A nanobody against an archaeal inosine-5'-monophosphate dehydrogenase

A phenylalanine on a beta strand is the only aromatic residue of this site on an archaeal inosine-5'-monophosphate dehydrogenase, where it shares the surface with aliphatic side chains and several lysines. All structures and binding outcomes here are computed, not measured, and may be mistaken.

Target sequence: METGVKAGDCMRRSLVTISEDASMYEAARVMTEAKVGGLLVTDSKKKIYAIMTDDDIVRKAVATKKMDLKVKDIASKPLVGVSASADINEAAKLMGQKNIKRLAVFDAGKIVGIMSERDIVRISPSLYDLIAEKEHLKQ

Starting nanobody: QVQLAESGGGLVQPGGSLRLSCSASGGSDDFLGEGWYRQAPGKQRELVASIFNIEVVGTNYADSVKGRFTISRDNVEKRVYLEMNNLKPEDTAVYYCNANDNEDDYWGQGTQVTVSS

This is the structural model for those sequences.
Amino acid sequence: METGVKAGDCMRRSLVTISEDASMYEAARVMTEAKVGGLLVTDSKKKIYAIMTDDDIVRKAVATKKMDLKVKDIASKPLVGVSASADINEAAKLMGQKNIKRLAVFDAGKIVGIMSERDIVRISPSLYDLIAEKEHLKQ
Amino acid sequence: QVQLAESGGGLVQPGGSLRLSCSASGGSDDFLGEGWYRQAPGKQRELVASIFNIEVVGTNYADSVKGRFTISRDNVEKRVYLEMNNLKPEDTAVYYCNANDNEDDYWGQGTQVTVSS
Repeated sequence: METGVKAGDCMRRSLVTISEDASMYEAARVMTEAKVGGLLVTDSKKKIYAIMTDDDIVRKAVATKKMDLKVKDIASKPLVGVSASADINEAAKLMGQKNIKRLAVFDAGKIVGIMSERDIVRISPSLYDLIAEKEHLKQ
Repeated sequence: QVQLAESGGGLVQPGGSLRLSCSASGGSDDFLGEGWYRQAPGKQRELVASIFNIEVVGTNYADSVKGRFTISRDNVEKRVYLEMNNLKPEDTAVYYCNANDNEDDYWGQGTQVTVSS
């Protein structure tokens, strides 16, 4: 079931990053200023290795009263992605299988963007069902 | 300092096969992706194949090599391979290994592949 729409055609191209040593407060500020719900996490060598989301902050730090955690303590691992040339139905399937709502998008071995569930649903609302079947596919 | 080294190039007849190998030295193995590029005389360097060091759906091959070339990685030996089958004269080029950590690109010195009858 191909849509004909590539991941690279609907991704967010601006790479907004955060240091793994940053505080939850700084991460939330960067998300707010950049108007994004997910950040690419960098290590001390500025290598991107993870994604952290606003949902991570809410569920893992705020709700548990652990605001002294660093980005590295709550960021999702391992980093999961799709090729920019992949059809967005493959991205939706991967999101469902991994129970995630954001993916890194790769082209020629480099991260070139981030794609969210919202980006996919905006283009093809029917793919929401593939994402929503995640519990069935995880087993 | 990261250093990449290619091997496996050479002269081969049309329809033949070659296997290119790329190794990395200098203490880094934290690349996000690796790949092969080629440059024929008078042309721009072009992507041939890329592979990712993390879980990524899809691989990236140039249309001209799909079905004939295969990229693979040995994570234990830290080597990237390019299996080239059914080679054609148009595949003649210098082939370069590339690695990327999303801040810097690293390049090998290149290995010549010549396909001639």

Residues are numbered sequentially along each chain, without an antibody numbering scheme. The starting nanobody, which has no reliable placement on the target, is the current lead as the rounds begin.

Round 1. Leu32Val, in CDR1, is expected to give a weaker binder. Valine is shorter and branches nearer the backbone, but neither version docks convincingly, so the loss cannot be traced to a contact.

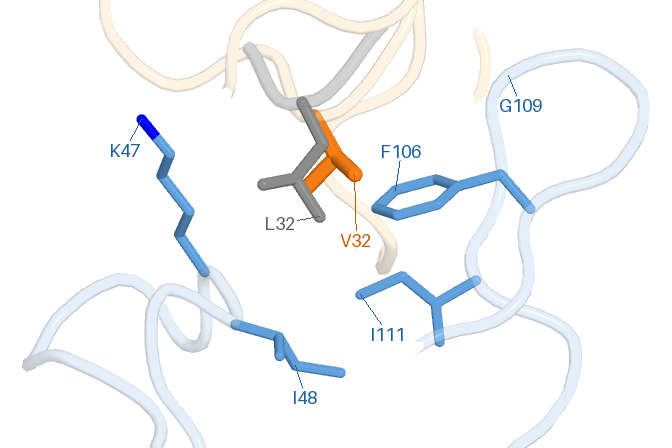
Leu32Val near the target's Lys47, Phe106 and Ile111, with the old side chain gray, the new one orange and target residues blue. Each close-up shows one of several predicted models, with close polar atoms joined by dashes; a bond that most other predictions lack is treated as absent in the text.

Round 2. With Phe52Met in CDR2, expected binding is about unchanged. A flexible hydrophobic chain replaces the ring, the pose stays uncertain, and the current lead keeps its phenylalanine.

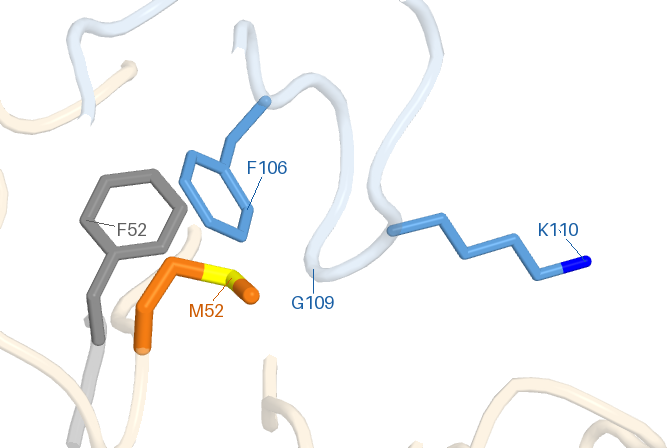
Phe52Met with the target's Phe106, Gly109 and Lys110.

Round 3. Val56Asn is expected to make the nanobody a weaker binder. It puts a polar amide at a hydrophobic CDR2 position, though there is no dependable pose to show why that matters.

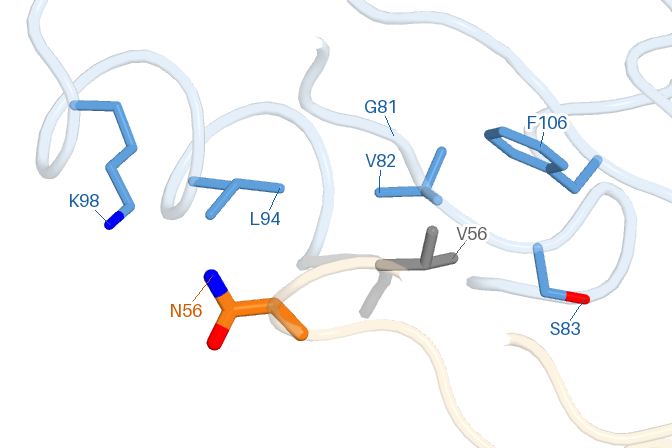
Val56Asn with the target's Gly81, Val82 and Phe106.

Round 4. Glu55Trp also yields what is expected to be a weaker binder. CDR2 trades a negative charge for a bulky ring, and the unsettled models cannot separate the two effects.

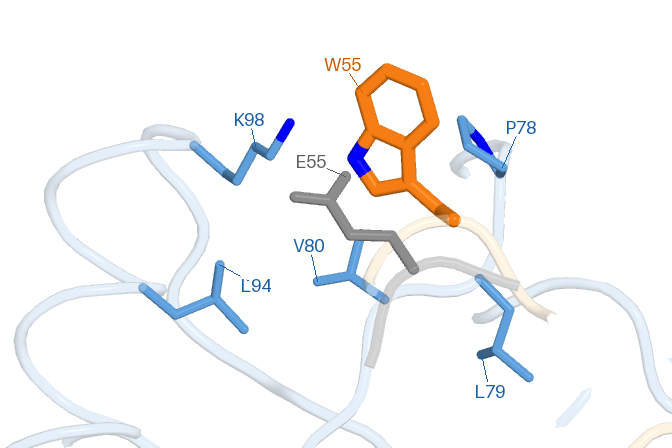
Glu55Trp with the target's Leu79, Val80, Leu94 and Lys98.

Round 5. The Phe52Trp variant is expected to bind more weakly. Since methionine is neutral at this CDR2 position, the indole may be too large, but no trustworthy pose confirms it.

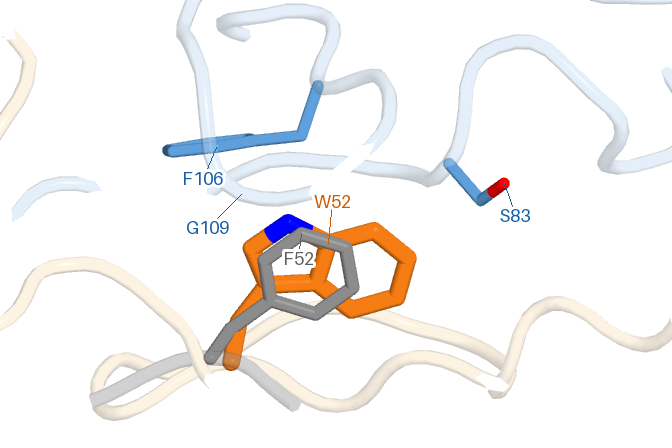
Phe52Trp with the target's Ser83, Phe106 and Gly109.

Round 6. Val57Pro, in CDR2, is expected to be a weaker binder than the current lead. Proline restricts the backbone and removes its NH donor. Either could matter, but the placement remains uncertain.

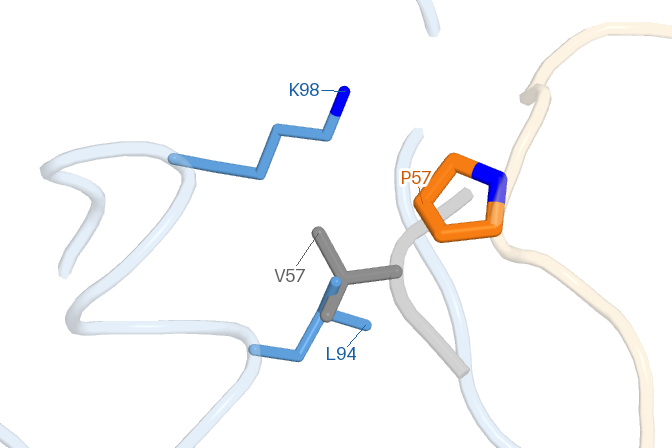
Val57Pro near the target's Leu94 and Lys98, with the old binder laid onto the new pose.

Round 7. Val57Asn is expected to weaken binding too. Asparagine keeps the backbone NH, so losing that donor cannot explain both results here. A preference for valine's hydrophobic, strand-favoring side chain would fit, although a credible pose is still lacking.

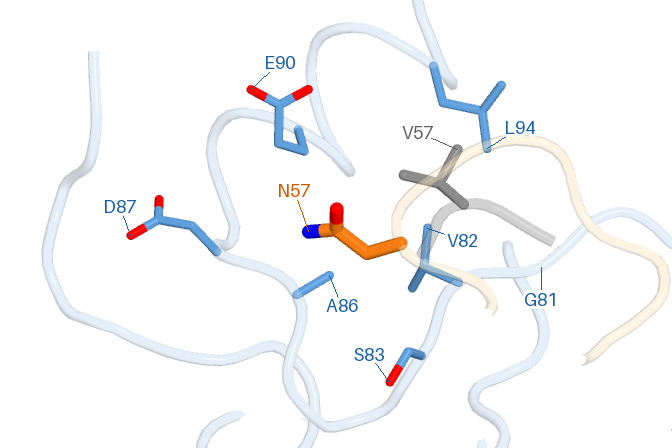
Val57Asn with the target's Gly81, Val82, Ser83 and Leu94.

Round 8. From Asn100Asp, in CDR3, a weaker binder is expected. The edit adds a negative charge with little change of shape, and neither model is firm enough to explain the result.

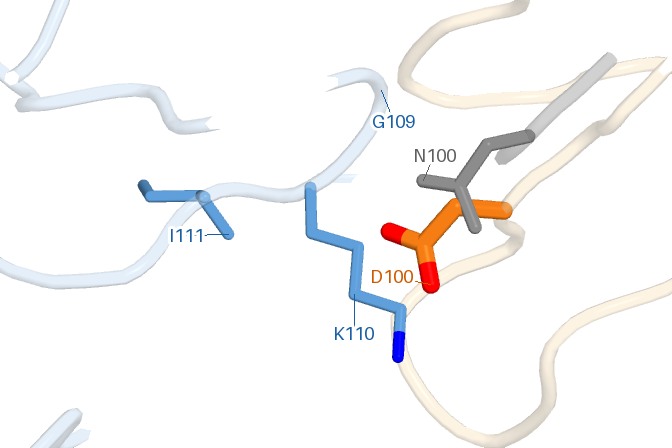
Asn100Asp with the target's Gly109, Lys110 and Ile111.

Round 9. Asp101Asn is expected to be a stronger binder and becomes the current lead. The nanobody now docks credibly, with the new CDR3 asparagine just grazing the target's Lys46. So faint a contact does not explain the gain, and charge attraction to that lysine would favor aspartate. Removing a charge from this acidic loop may instead help it adopt a suitable shape.

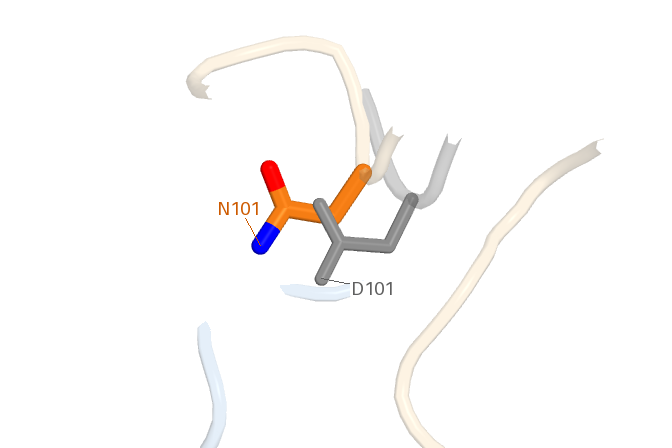
Asp101Asn, with no target residue close enough to be drawn.

Round 10. Made on the new lead, Leu32Ile is expected to give a weaker binder. Leucine in CDR1 rests against the target's Phe106 and Ile111. Isoleucine keeps Ile111 but exchanges Phe106 for the target's Lys47. The two side chains are equally large, so shape probably matters: branching near the backbone, as in valine, may make the aromatic ring harder to reach.

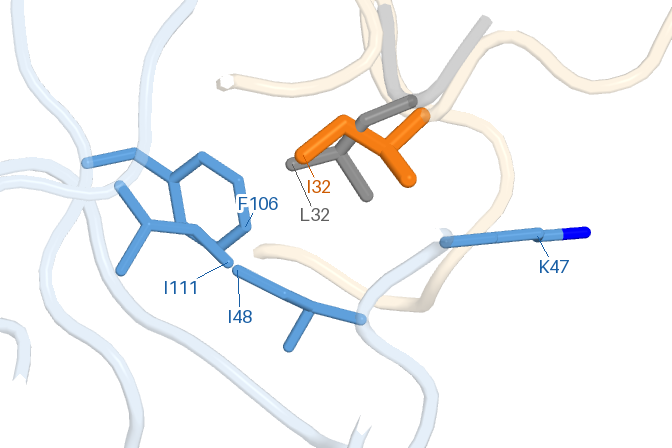
Leu32Ile with the target's Lys47, Ile48, Phe106 and Ile111.

Round 11. Asn102Gly is expected to produce a much stronger binder, and it joins Asp101Asn in the current lead. The CDR3 asparagine lies against the target's Ile48 and Ile111 and hydrogen bonds to the Ile111 backbone, whereas glycine only brushes those two and Leu15. The gains appear elsewhere. The binder's Asn101 forms a backbone-to-backbone hydrogen bond with the target's Ile48, its Asp105 meets the target's Lys110, and its framework Leu47 meets the target's Gly109. The binder's Asn100 loses a hydrogen bond to the Gly109 backbone. Glycine's small size and flexibility probably let the loop seat better, outweighing the lost bonds.

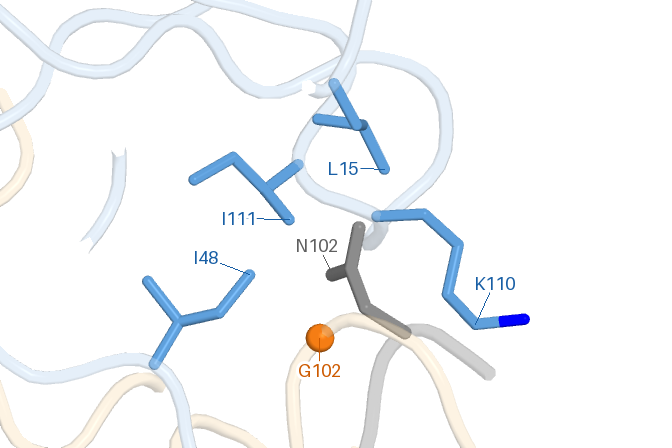
Asn102Gly with the target's Leu15, Ile48, Lys110 and Ile111.

Round 12. With Ile54Phe, the design is expected to be a far weaker binder. The CDR2 isoleucine nestles against the target's Leu79, Val80 and Phe106, and with phenylalanine the nanobody no longer has a reliable pose. Both residues are hydrophobic, which suggests that this spot cannot accommodate a larger, rigid ring.

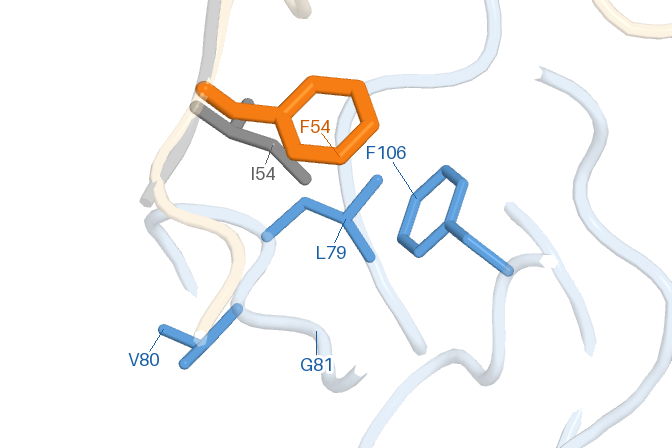
Ile54Phe with the target's Leu79, Val80, Gly81 and Phe106.

Round 13. A much weaker binder is expected from Val57Ala. Both residues make backbone hydrogen bonds with the target's Gly81 and Ser83, but valine reaches Leu94 on a target helix, while alanine contacts Val82 instead. The binder's Asn100 regains its bond to the target's Gly109, and the binder's Leu47 loses contact with that glycine. Backbone pairing alone seems insufficient. Valine's hydrophobic contact with Leu94 probably matters, which also fits the proline and asparagine results.

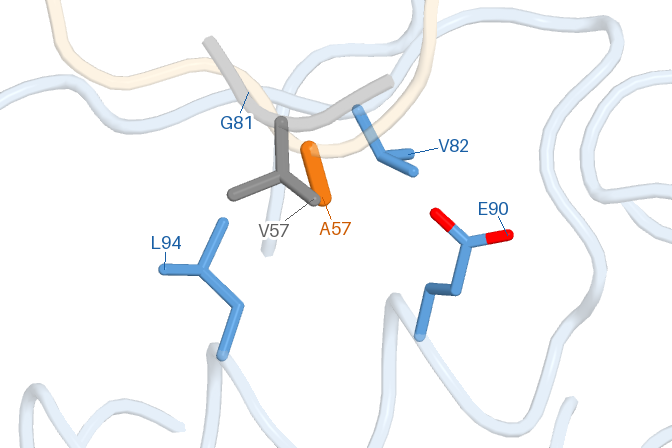
Val57Ala with the target's Gly81, Val82, Glu90 and Leu94.

Round 14. Val56Ser is expected to bind far more weakly than the current lead. Valine sits against the target's Gly81, Val82 and Phe106, and serine replaces those contacts with a hydrogen bond to the Gly81 backbone. The binder's Glu55 and Val57 both lose their backbone bonds to Gly81, and its Leu47 leaves the target's Gly109. New contacts, from the binder's Phe52 to Lys110 and its Val57 to Gly81 and Val82, do not compensate. Together with the asparagine result, this suggests that a hydrophobic side chain here holds CDR2 against the target strand.

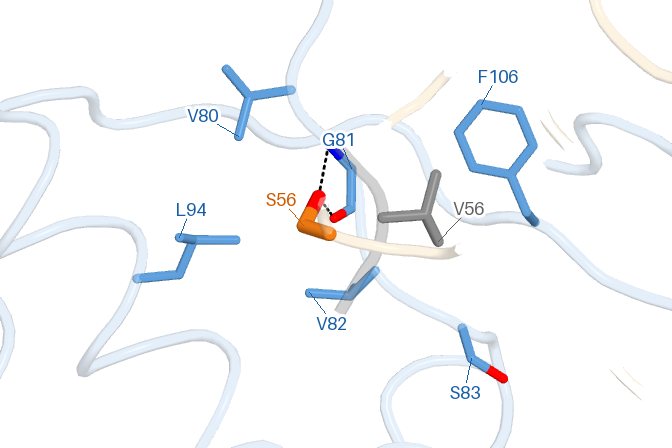
Val56Ser with the target's Gly81, Val82, Ser83 and Phe106.

Round 15. The Leu32Asn variant is expected to be a much weaker binder. Leucine's contacts with the target's Phe106 and Ile111 give way to an uncertain pose. Asparagine branches like leucine but is polar, so this CDR1 position appears to need hydrophobicity as well as shape.

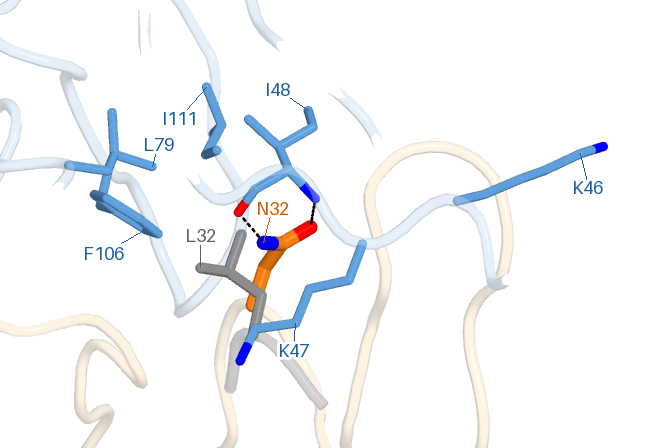
Leu32Asn with the target's Lys47, Ile48, Phe106 and Ile111.

The best design overall is Asp101Asn/Asn102Gly, from round 11. It is expected to be a far stronger binder than the starting nanobody, and its interface is modelled with confidence.

Final nanobody: QVQLAESGGGLVQPGGSLRLSCSASGGSDDFLGEGWYRQAPGKQRELVASIFNIEVVGTNYADSVKGRFTISRDNVEKRVYLEMNNLKPEDTAVYYCNANNGEDDYWGQGTQVTVSS

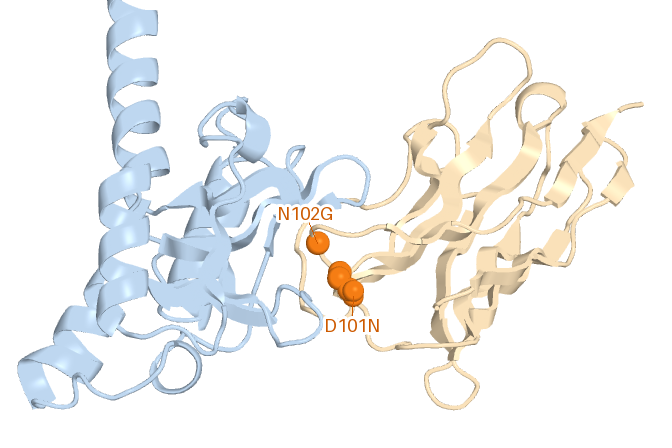
The whole final complex, with the target pale blue, the binder pale orange and the side chains that differ from the start as orange spheres.

The predictions favor a binder that surrounds the target's Phe106 with closely fitting hydrophobic side chains, supplied here by Leu32, Phe52, Ile54 and Val56. They prefer leucine at 32, which also reaches the target's Ile111, isoleucine at 54 and valine at 56. Methionine is tolerated at 52, though it is tested only before a reliable pose emerges. They also favor pairing the backbone of the binder's Glu55 and Val57 with the target strand at Gly81 and Ser83, with valine at 57 to reach the target's Leu94.

In CDR3, the predictions favor neutral asparagine at 101 and glycine at 102, a combination that brings the loop's backbone to the target's Ile48. Acidic binder residues form salt bridges with target lysines: Asp30 with Lys47, Glu55 with Lys98 and Asp105 with Lys110. Of those three, only Glu55 is edited, so their individual value is uncertain. The binder's framework contributes through Tyr37 and Leu47 at the target's Ala108 and Gly109 loop.

The predictions argue against polar residues at binder positions 32, 56 and 57, beta-branching at 32, alanine or proline at 57, and bulkier rings at 52, 54 and 55. Despite the target's many lysines, they also disfavor aspartate at binder positions 100 and 101.